User: The target is the N-acyltransferase YncA from Clostridia.

Target sequence: MNIVFEKLGTEHQKSVMEIFNYYITTSTAAFPPAPLPEQFYSMLIKRSEGLCAYGIVDTETKQTIGFCTLSPFHPFSTFQTTVDVSYFIAADYTAKGIGAKCLALLEKEGKDLGVQHLLAEISSENEASIQFHKKNGFVQVGELKNIGEKLGRKFGVVLMQKNI

Starting minibinder: MTESERIAERLKKEDRERLKKILDRYDAMADRGEIKFDRKEVEEKFEKVLDAMADEVAKSGGKKTEKEIEDLKQTYFDAFLILMLP

This is the structural model for those sequences.
Amino acid sequence: MNIVFEKLGTEHQKSVMEIFNYYITTSTAAFPPAPLPEQFYSMLIKRSEGLCAYGIVDTETKQTIGFCTLSPFHPFSTFQTTVDVSYFIAADYTAKGIGAKCLALLEKEGKDLGVQHLLAEISSENEASIQFHKKNGFVQVGELKNIGEKLGRKFGVVLMQKNI
Amino acid sequence: MTESERIAERLKKEDRERLKKILDRYDAMADRGEIKFDRKEVEEKFEKVLDAMADEVAKSGGKKTEKEIEDLKQTYFDAFLILMLP
């Protein structure tokens, strides 16, 4: 499978919001409680301003099959070198090594910008993501048990950190 | 102006007033040098959120309950604050 990373622009809007809303409505992997209209796309990009936001594009089909971002951990300059990683891959394209390519890109982009710490907040239900992050050098630093509720059930948030 | 349009305009006014109070507090922090934010950009993007909310209410043709409308408004408002404010 051949992919390229493209800086998020208007051409990716429909696919990105469809992928995000799929995870919003079907899982605890995305935290909004209900789907968001496409107008939120520019706000997702705005949150990564000064860092990075990429679409994941299948080179054969030209289809946007995912997206990945760095966003600030906190607005105070005290935390300026700490960022959150986020990546969502269309369900049919998971388990194909794309997540590792996203992480490698985000690490390189982050290092070039002076980032020293990556954080991931992962639903306790998302064991595949937890294991993926462990395999890629993240350490679990805690779990906030049962703090979330959506889809008629409670879930926790696993906190993972990688120093780069 | 239809009944659906009147409801939408009332709902938009309500959320604009909520946001104004929050942004006035952010302006005070920015004036003290504690944060930096672009109020005009925030307000412009919020208008897009209000339009999206009004469209969802109008498309329902009156089938949404008051609770369903309030839940929709709360979801959009909360997502907006998380994404746009420091």

Advisor: All structures and binding effects discussed here are computed, not measured.

User: The first step swaps E41Q, V49F and T75L in the binder. Glu41 forms a salt bridge with target Lys46, Val49 rests on target Phe40 and Met43, and Thr75 touches target Pro33. What happens?

Advisor: The variant ranks far worse, with no reliable bound structure. Losing the charge pair or crowding the interface could be responsible, but the swaps cannot be judged separately. The starting design remains the parent sequence.

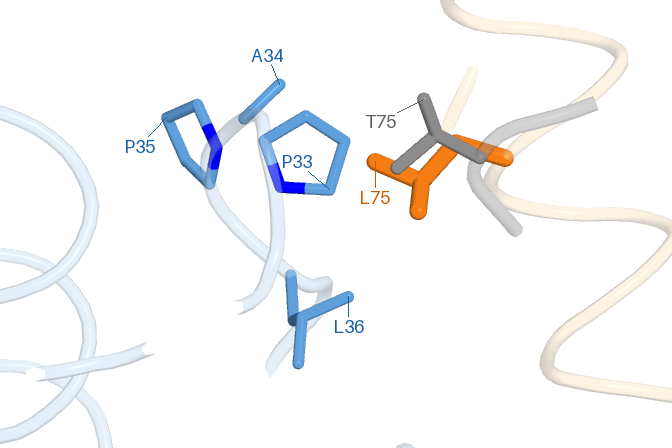
T75L near target Pro33, Ala34, Pro35 and Leu36, with the old side chain gray, the new one orange and target residues blue. The close-ups each come from a single predicted structure, whose polar contacts are dashed; the text follows the consensus of the predictions, so the two can differ.

User: What about K45Y, where the binder's second helix lays Lys45 against target Met43?

Advisor: This ranks better and becomes the parent sequence. Tyr45 touches target Ser42 as well as Met43, and binder Leu85 gains a backbone hydrogen bond to target Arg47. A broad ring probably covers this part of the target's helix better than a flexible lysine.

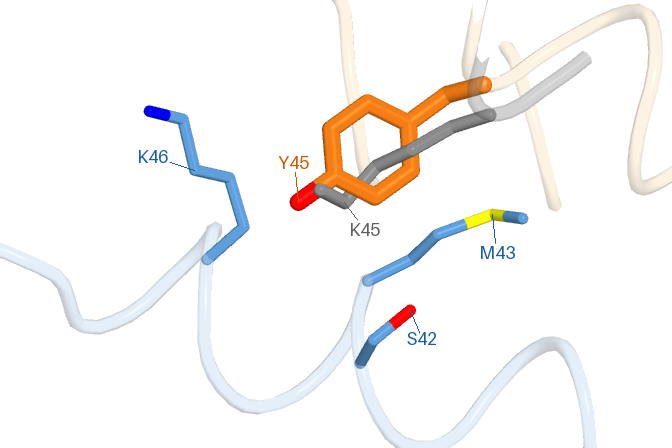
K45Y with target Ser42, Met43 and Lys46.

User: Next come I35L, A79L and L85I. Binder Ile35 touches target Phe76, Ala79 sits against target Leu36 and Phe40, and Leu85 has that backbone bond to Arg47.

Advisor: Predicted binding is much weaker, and the binder has no dependable placement, so all three are dropped. Each residue stays hydrophobic, which suggests a problem of size or shape, though no single swap can be blamed.

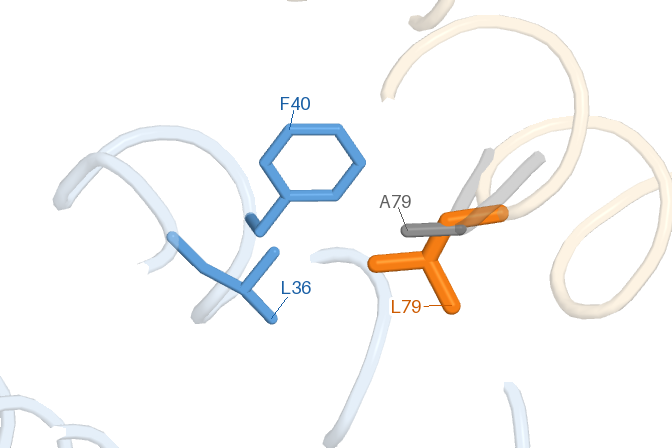
A79L with target Leu36 and Phe40.

User: Binder Ile82, in the third helix, makes a backbone hydrogen bond to target Arg47. How does I82Y do?

Advisor: It ranks better and joins the parent sequence. Tyr82 keeps the hydrogen bond and also lies against Arg47, while binder Leu85 loses its bond to that residue. Aromatic rings pair well with arginine's flat, charged end, which may explain the gain.

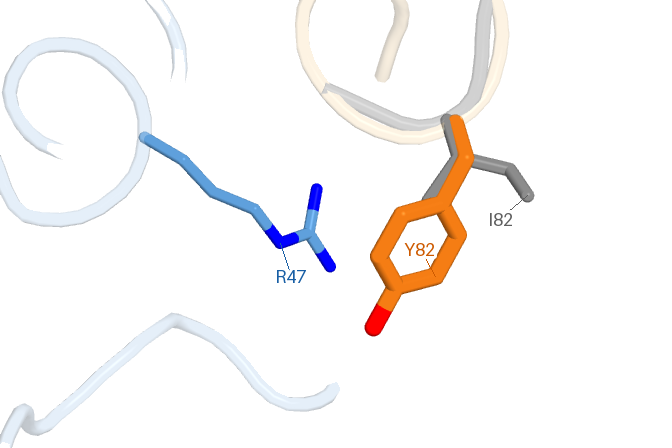
I82Y with target Arg47.

User: And I35V, in the binder loop where Ile35 meets target Phe76?

Advisor: The design is predicted to bind more weakly, so Ile35 stays. Val35 touches both Pro75 and Phe76 of the target, and the contacts alone do not explain the loss. Isoleucine's particular shape may fit better.

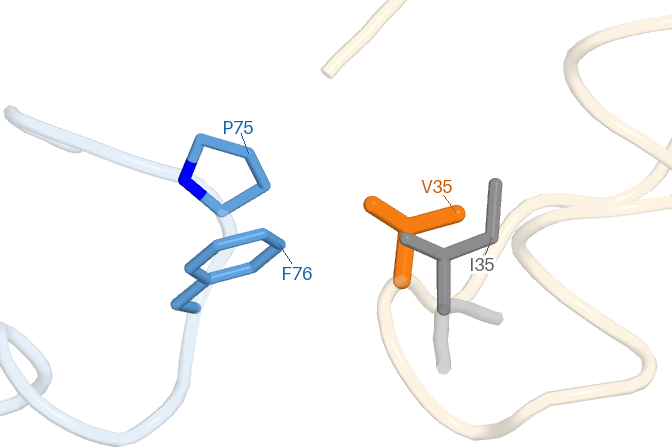
I35V with target Pro75 and Phe76.

User: What does A79Y do? Binder Ala79 faces target Leu36 and Phe40.

Advisor: It ranks worse and is set aside. Tyr79 keeps those neighbors and reaches target Pro32 and Leu44, and binder Asp55 gains a hydrogen bond to target Gln39. However, binder Thr75 leaves target Pro33. The large ring may shift the helix out of a close fit that alanine allows.

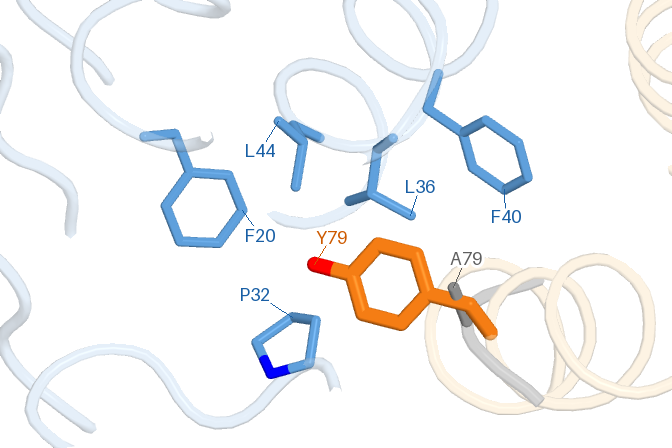
A79Y with target Phe20, Pro32, Leu36, Phe40 and Leu44.

User: T75G removes the binder side chain that touches target Pro33. What follows?

Advisor: Predicted binding weakens, and Thr75 is retained. Gly75 makes no lasting contact with the target. The loss probably reflects the uncovered proline, and glycine may also loosen the helix.

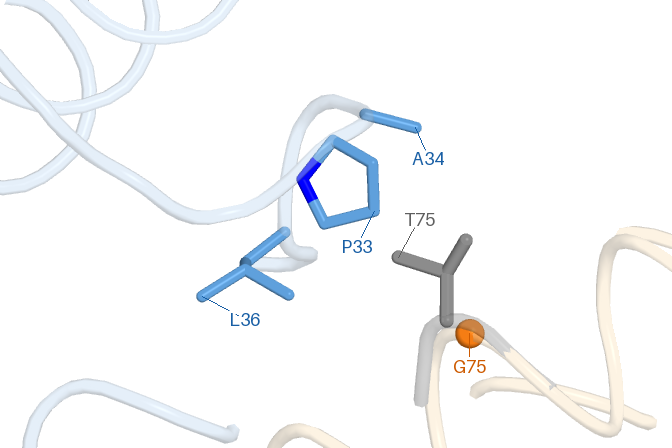
T75G with target Pro33, Ala34 and Leu36.

User: Binder Tyr45 now touches target Ser42, Met43 and Lys46. What if Y45K restores the lysine?

Advisor: That ranks worse, so the parent sequence keeps tyrosine. Lys45 touches only Met43. This agrees with the earlier swap in the opposite direction and supports the idea that the ring's wider coverage helps.

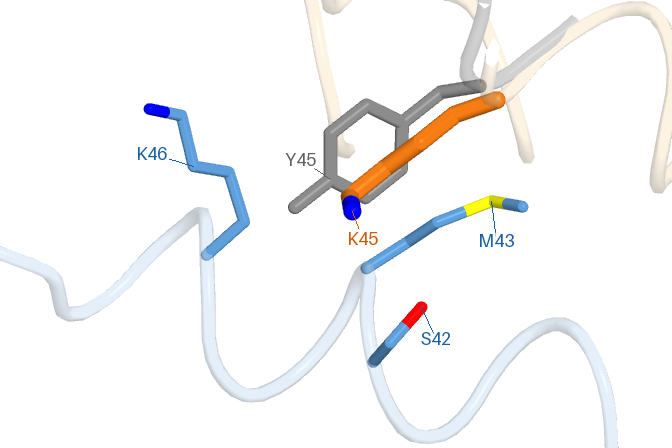
Y45K with target Ser42, Met43 and Lys46.

User: How about E34G? Binder Glu34 is in a loop and only grazes target Phe76.

Advisor: The ranking is essentially unchanged, and the swap is not carried forward. Gly34 has the same marginal contact, so the glutamate side chain appears to contribute little.

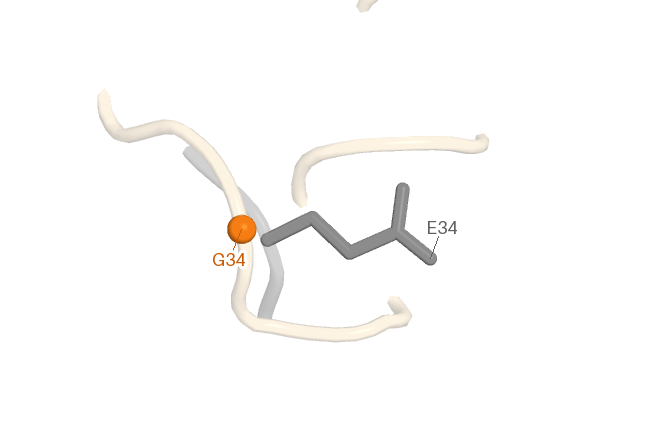
E34G, with no target residue near enough to be drawn.

User: Binder Leu83 nestles among target Phe40, Met43, Leu44 and Arg47. What comes of L83I?

Advisor: The variant is predicted to bind far more weakly and is discarded. Ile83 touches the same residues, so the contacts offer no explanation. Isoleucine branches right beside the backbone, which may suit the helix or this hydrophobic patch poorly.

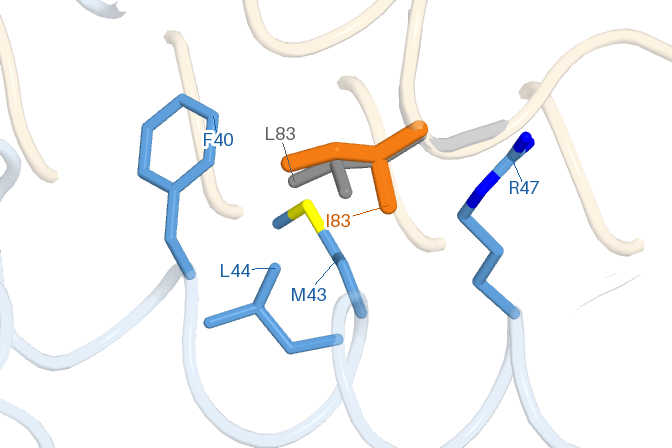
L83I with target Phe40, Met43, Leu44 and Arg47.

User: The next swap is F80Q, where binder Phe80 leans on target Met43.

Advisor: It ranks far worse, and no trustworthy complex emerges. Phe80 stays. Methionine packs well against aromatic rings, and a polar glutamine probably replaces that surface badly. The ring may also support the binder's own fold.

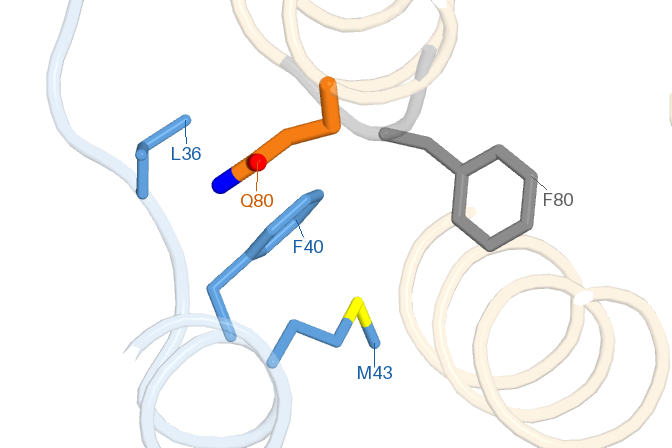
F80Q, laid onto the earlier design's pose, with target Leu36, Phe40 and Met43.

User: What about E41W, at the binder glutamate that forms the salt bridge with target Lys46?

Advisor: Predicted binding drops sharply and the binder's position becomes uncertain, so the parent sequence stands. Tryptophan removes the negative charge and adds bulk. The earlier E41Q also removed that charge, albeit alongside other swaps, so the salt bridge plausibly matters.

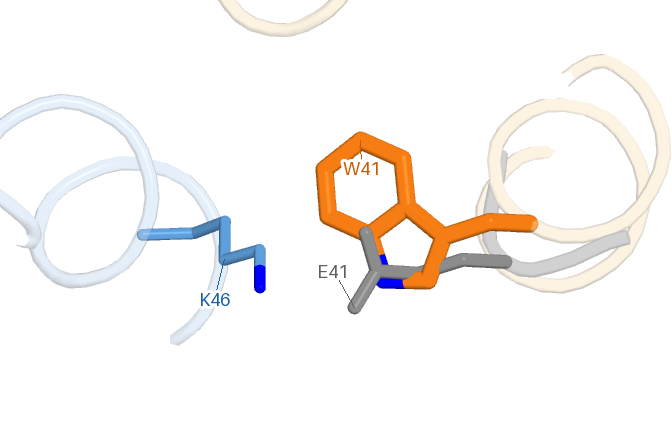
E41W with target Lys46.

User: Binder Tyr76 lies against target Pro37 and Phe40. How does Y76F fare?

Advisor: It ranks worse, and tyrosine is kept. The binder's new phenylalanine touches the same residues, so the contacts leave the loss unexplained. The missing hydroxyl may be useful at a partly exposed edge.

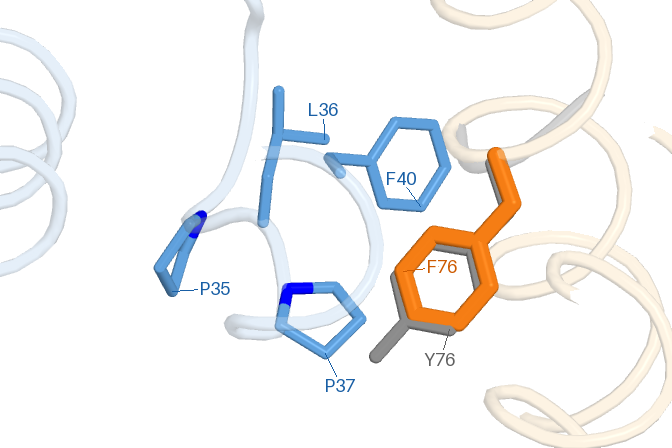
Y76F with target Pro35, Leu36, Pro37 and Phe40.

User: This step combines D27E, L83F and P86Q. Binder Asp27, in the first helix, has no stable target contact. Leu83 touches target Phe40, Met43, Leu44 and Arg47, and Pro86 touches target Pro75.

Advisor: The design is predicted to bind more tightly, and all three swaps enter the parent sequence. Phe83 keeps leucine's partners and also reaches target Phe20. Gln86 trades the Pro75 contact for a backbone hydrogen bond to Arg47, while Glu27 stays off the interface. Fuller hydrophobic packing and the new bond are both plausible reasons, but no swap is isolated.

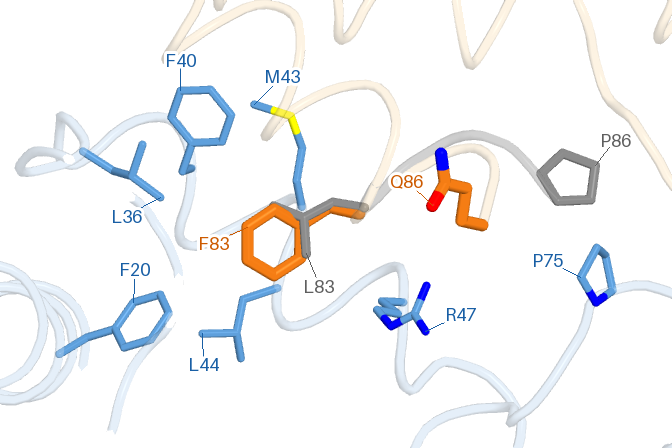
L83F and P86Q with target Phe20, Leu36, Phe40, Met43, Leu44, Arg47 and Pro75.

User: What does A79Y do in this parent sequence, where binder Ala79 still touches target Leu36 and Phe40?

Advisor: Here it ranks far worse, and alanine stays. Tyr79 adds target Pro32 and Pro33 and a hydrogen bond to the backbone of target Ala34. Binder Lys48 and Asp55 gain hydrogen bonds to target Ser42 and Gln39, respectively.

Meanwhile, binder Thr75 loses target Pro33, Phe80 loses target Met43, and Phe83 shifts from target Phe20 to Leu36. The ring seems to displace the helix, and the new bonds do not make up for it.

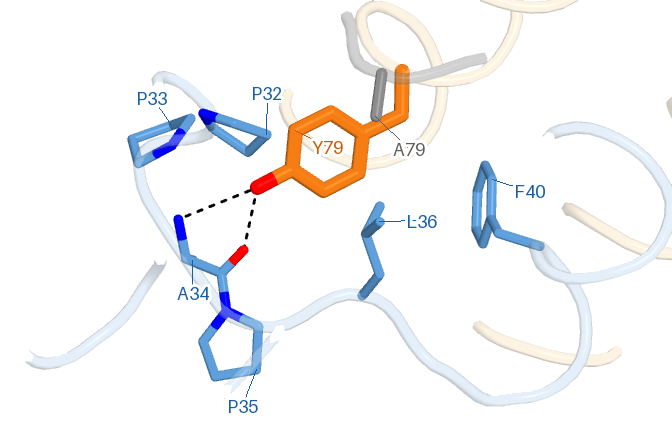
A79Y with target Pro32, Pro33, Ala34, Pro35, Leu36 and Phe40.

User: And F83D? Binder Phe83 contacts target Phe20, Phe40, Met43, Leu44 and Arg47.

Advisor: Much weaker binding is predicted, with no credible bound arrangement, so Phe83 remains. Although Arg47 is nearby, the patch is mostly hydrophobic, and a short, charged aspartate is probably costly to bury there.

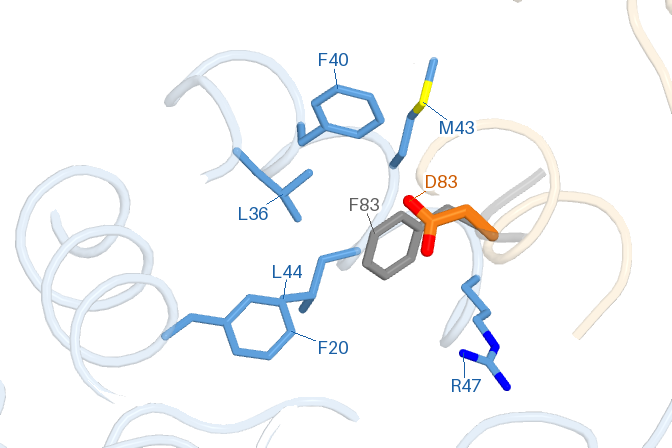
F83D with target Phe20, Leu36, Phe40, Met43, Leu44 and Arg47.

User: Now D55H, M84F and L85W. Binder Asp55 just brushes target Gln39, Met84 rests on target Met43 and Lys46, and Leu85 hardly reaches target Pro75.

Advisor: Together they rank far worse and are not adopted. The model cannot place the binder reliably. Rigid rings may crowd the end of the third helix, but the individual effects are unknown.

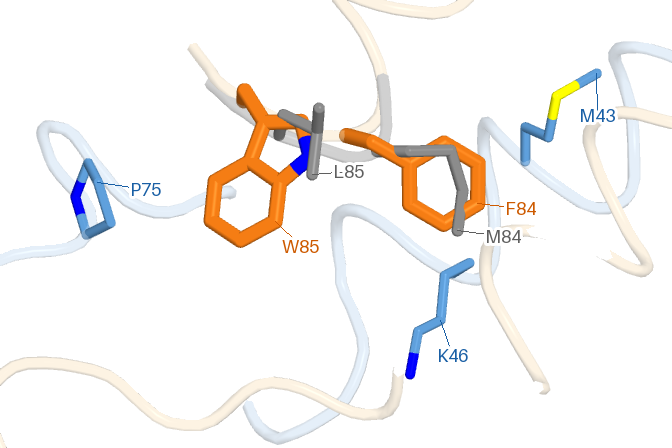
M84F and L85W with target Met43, Lys46 and Pro75.

User: What about Y45T, F80M and F83Y? Binder Tyr45 covers target Ser42, Met43 and Lys46, Phe80 touches Met43, and Phe83 meets target Phe20, Phe40, Met43, Leu44 and Arg47.

Advisor: This variant is predicted to bind far more weakly and yields no convincing complex, so the parent sequence is unchanged. Two rings leave the surroundings of Met43, and a hydroxyl enters the hydrophobic patch. Any of these changes could contribute.

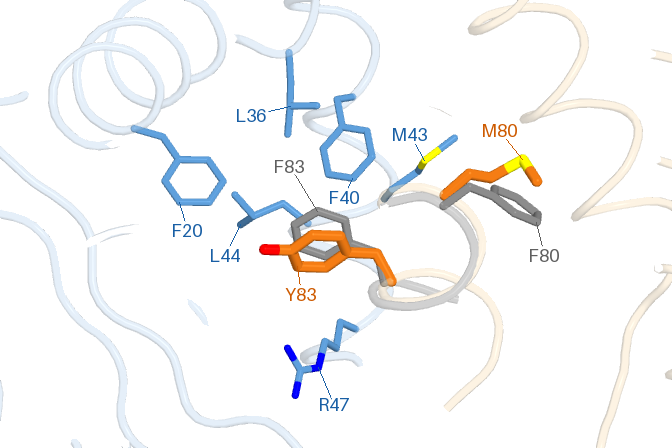
F83Y and F80M with target Phe20, Leu36, Phe40, Met43, Leu44 and Arg47.

User: Which design is best overall?

Advisor: It is the one carrying D27E, K45Y, I82Y, L83F and P86Q. It ranks far better than the start, and its interface is predicted with confidence.

Best design: MTESERIAERLKKEDRERLKKILDRYEAMADRGEIKFDRKEVEEYFEKVLDAMADEVAKSGGKKTEKEIEDLKQTYFDAFLYFMLQ

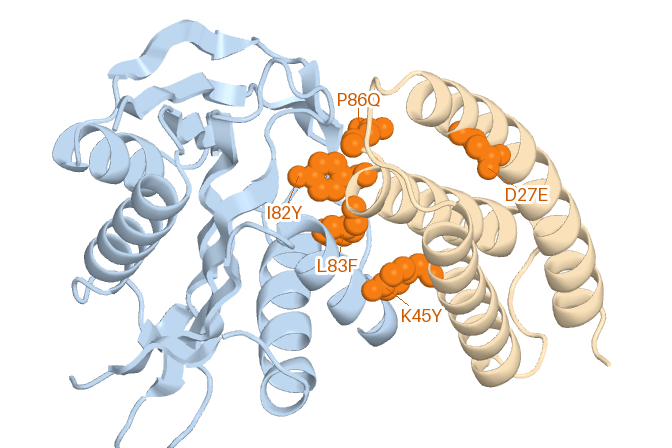
The whole final complex, with the target pale blue, the binder pale orange and side chains that differ from the start as orange spheres.

User: So what does this target want from a binder?

Advisor: The predictions favor close hydrophobic packing by the binder's second and third helices around target Phe40 and Met43. Binder Phe80 and Phe83 are central, with Val49 and Met84 alongside. Position 83 appears to need a large nonpolar side chain of suitable shape: leucine serves, and phenylalanine arrives in an improved combination.

Around that center, they favor binder tyrosines at 45, over target Ser42, Met43 and Lys46; at 76, against target Pro37 and Phe40; and at 82, against target Arg47. Binder Glu41 supplies a negative charge for target Lys46, and the backbones of Tyr82 and Gln86 bond to Arg47. Small Ala79 suits the spot by target Leu36, while binder Thr75 and Ile35 cover target Pro33 and Phe76, respectively.

The predictions argue against bulk at binder position 79, glutamine at 80, aspartate or isoleucine at 83, tryptophan at 41, and trimming the side chains at 35, 75 or 76. Extra contacts appear to help only when the existing fit is preserved.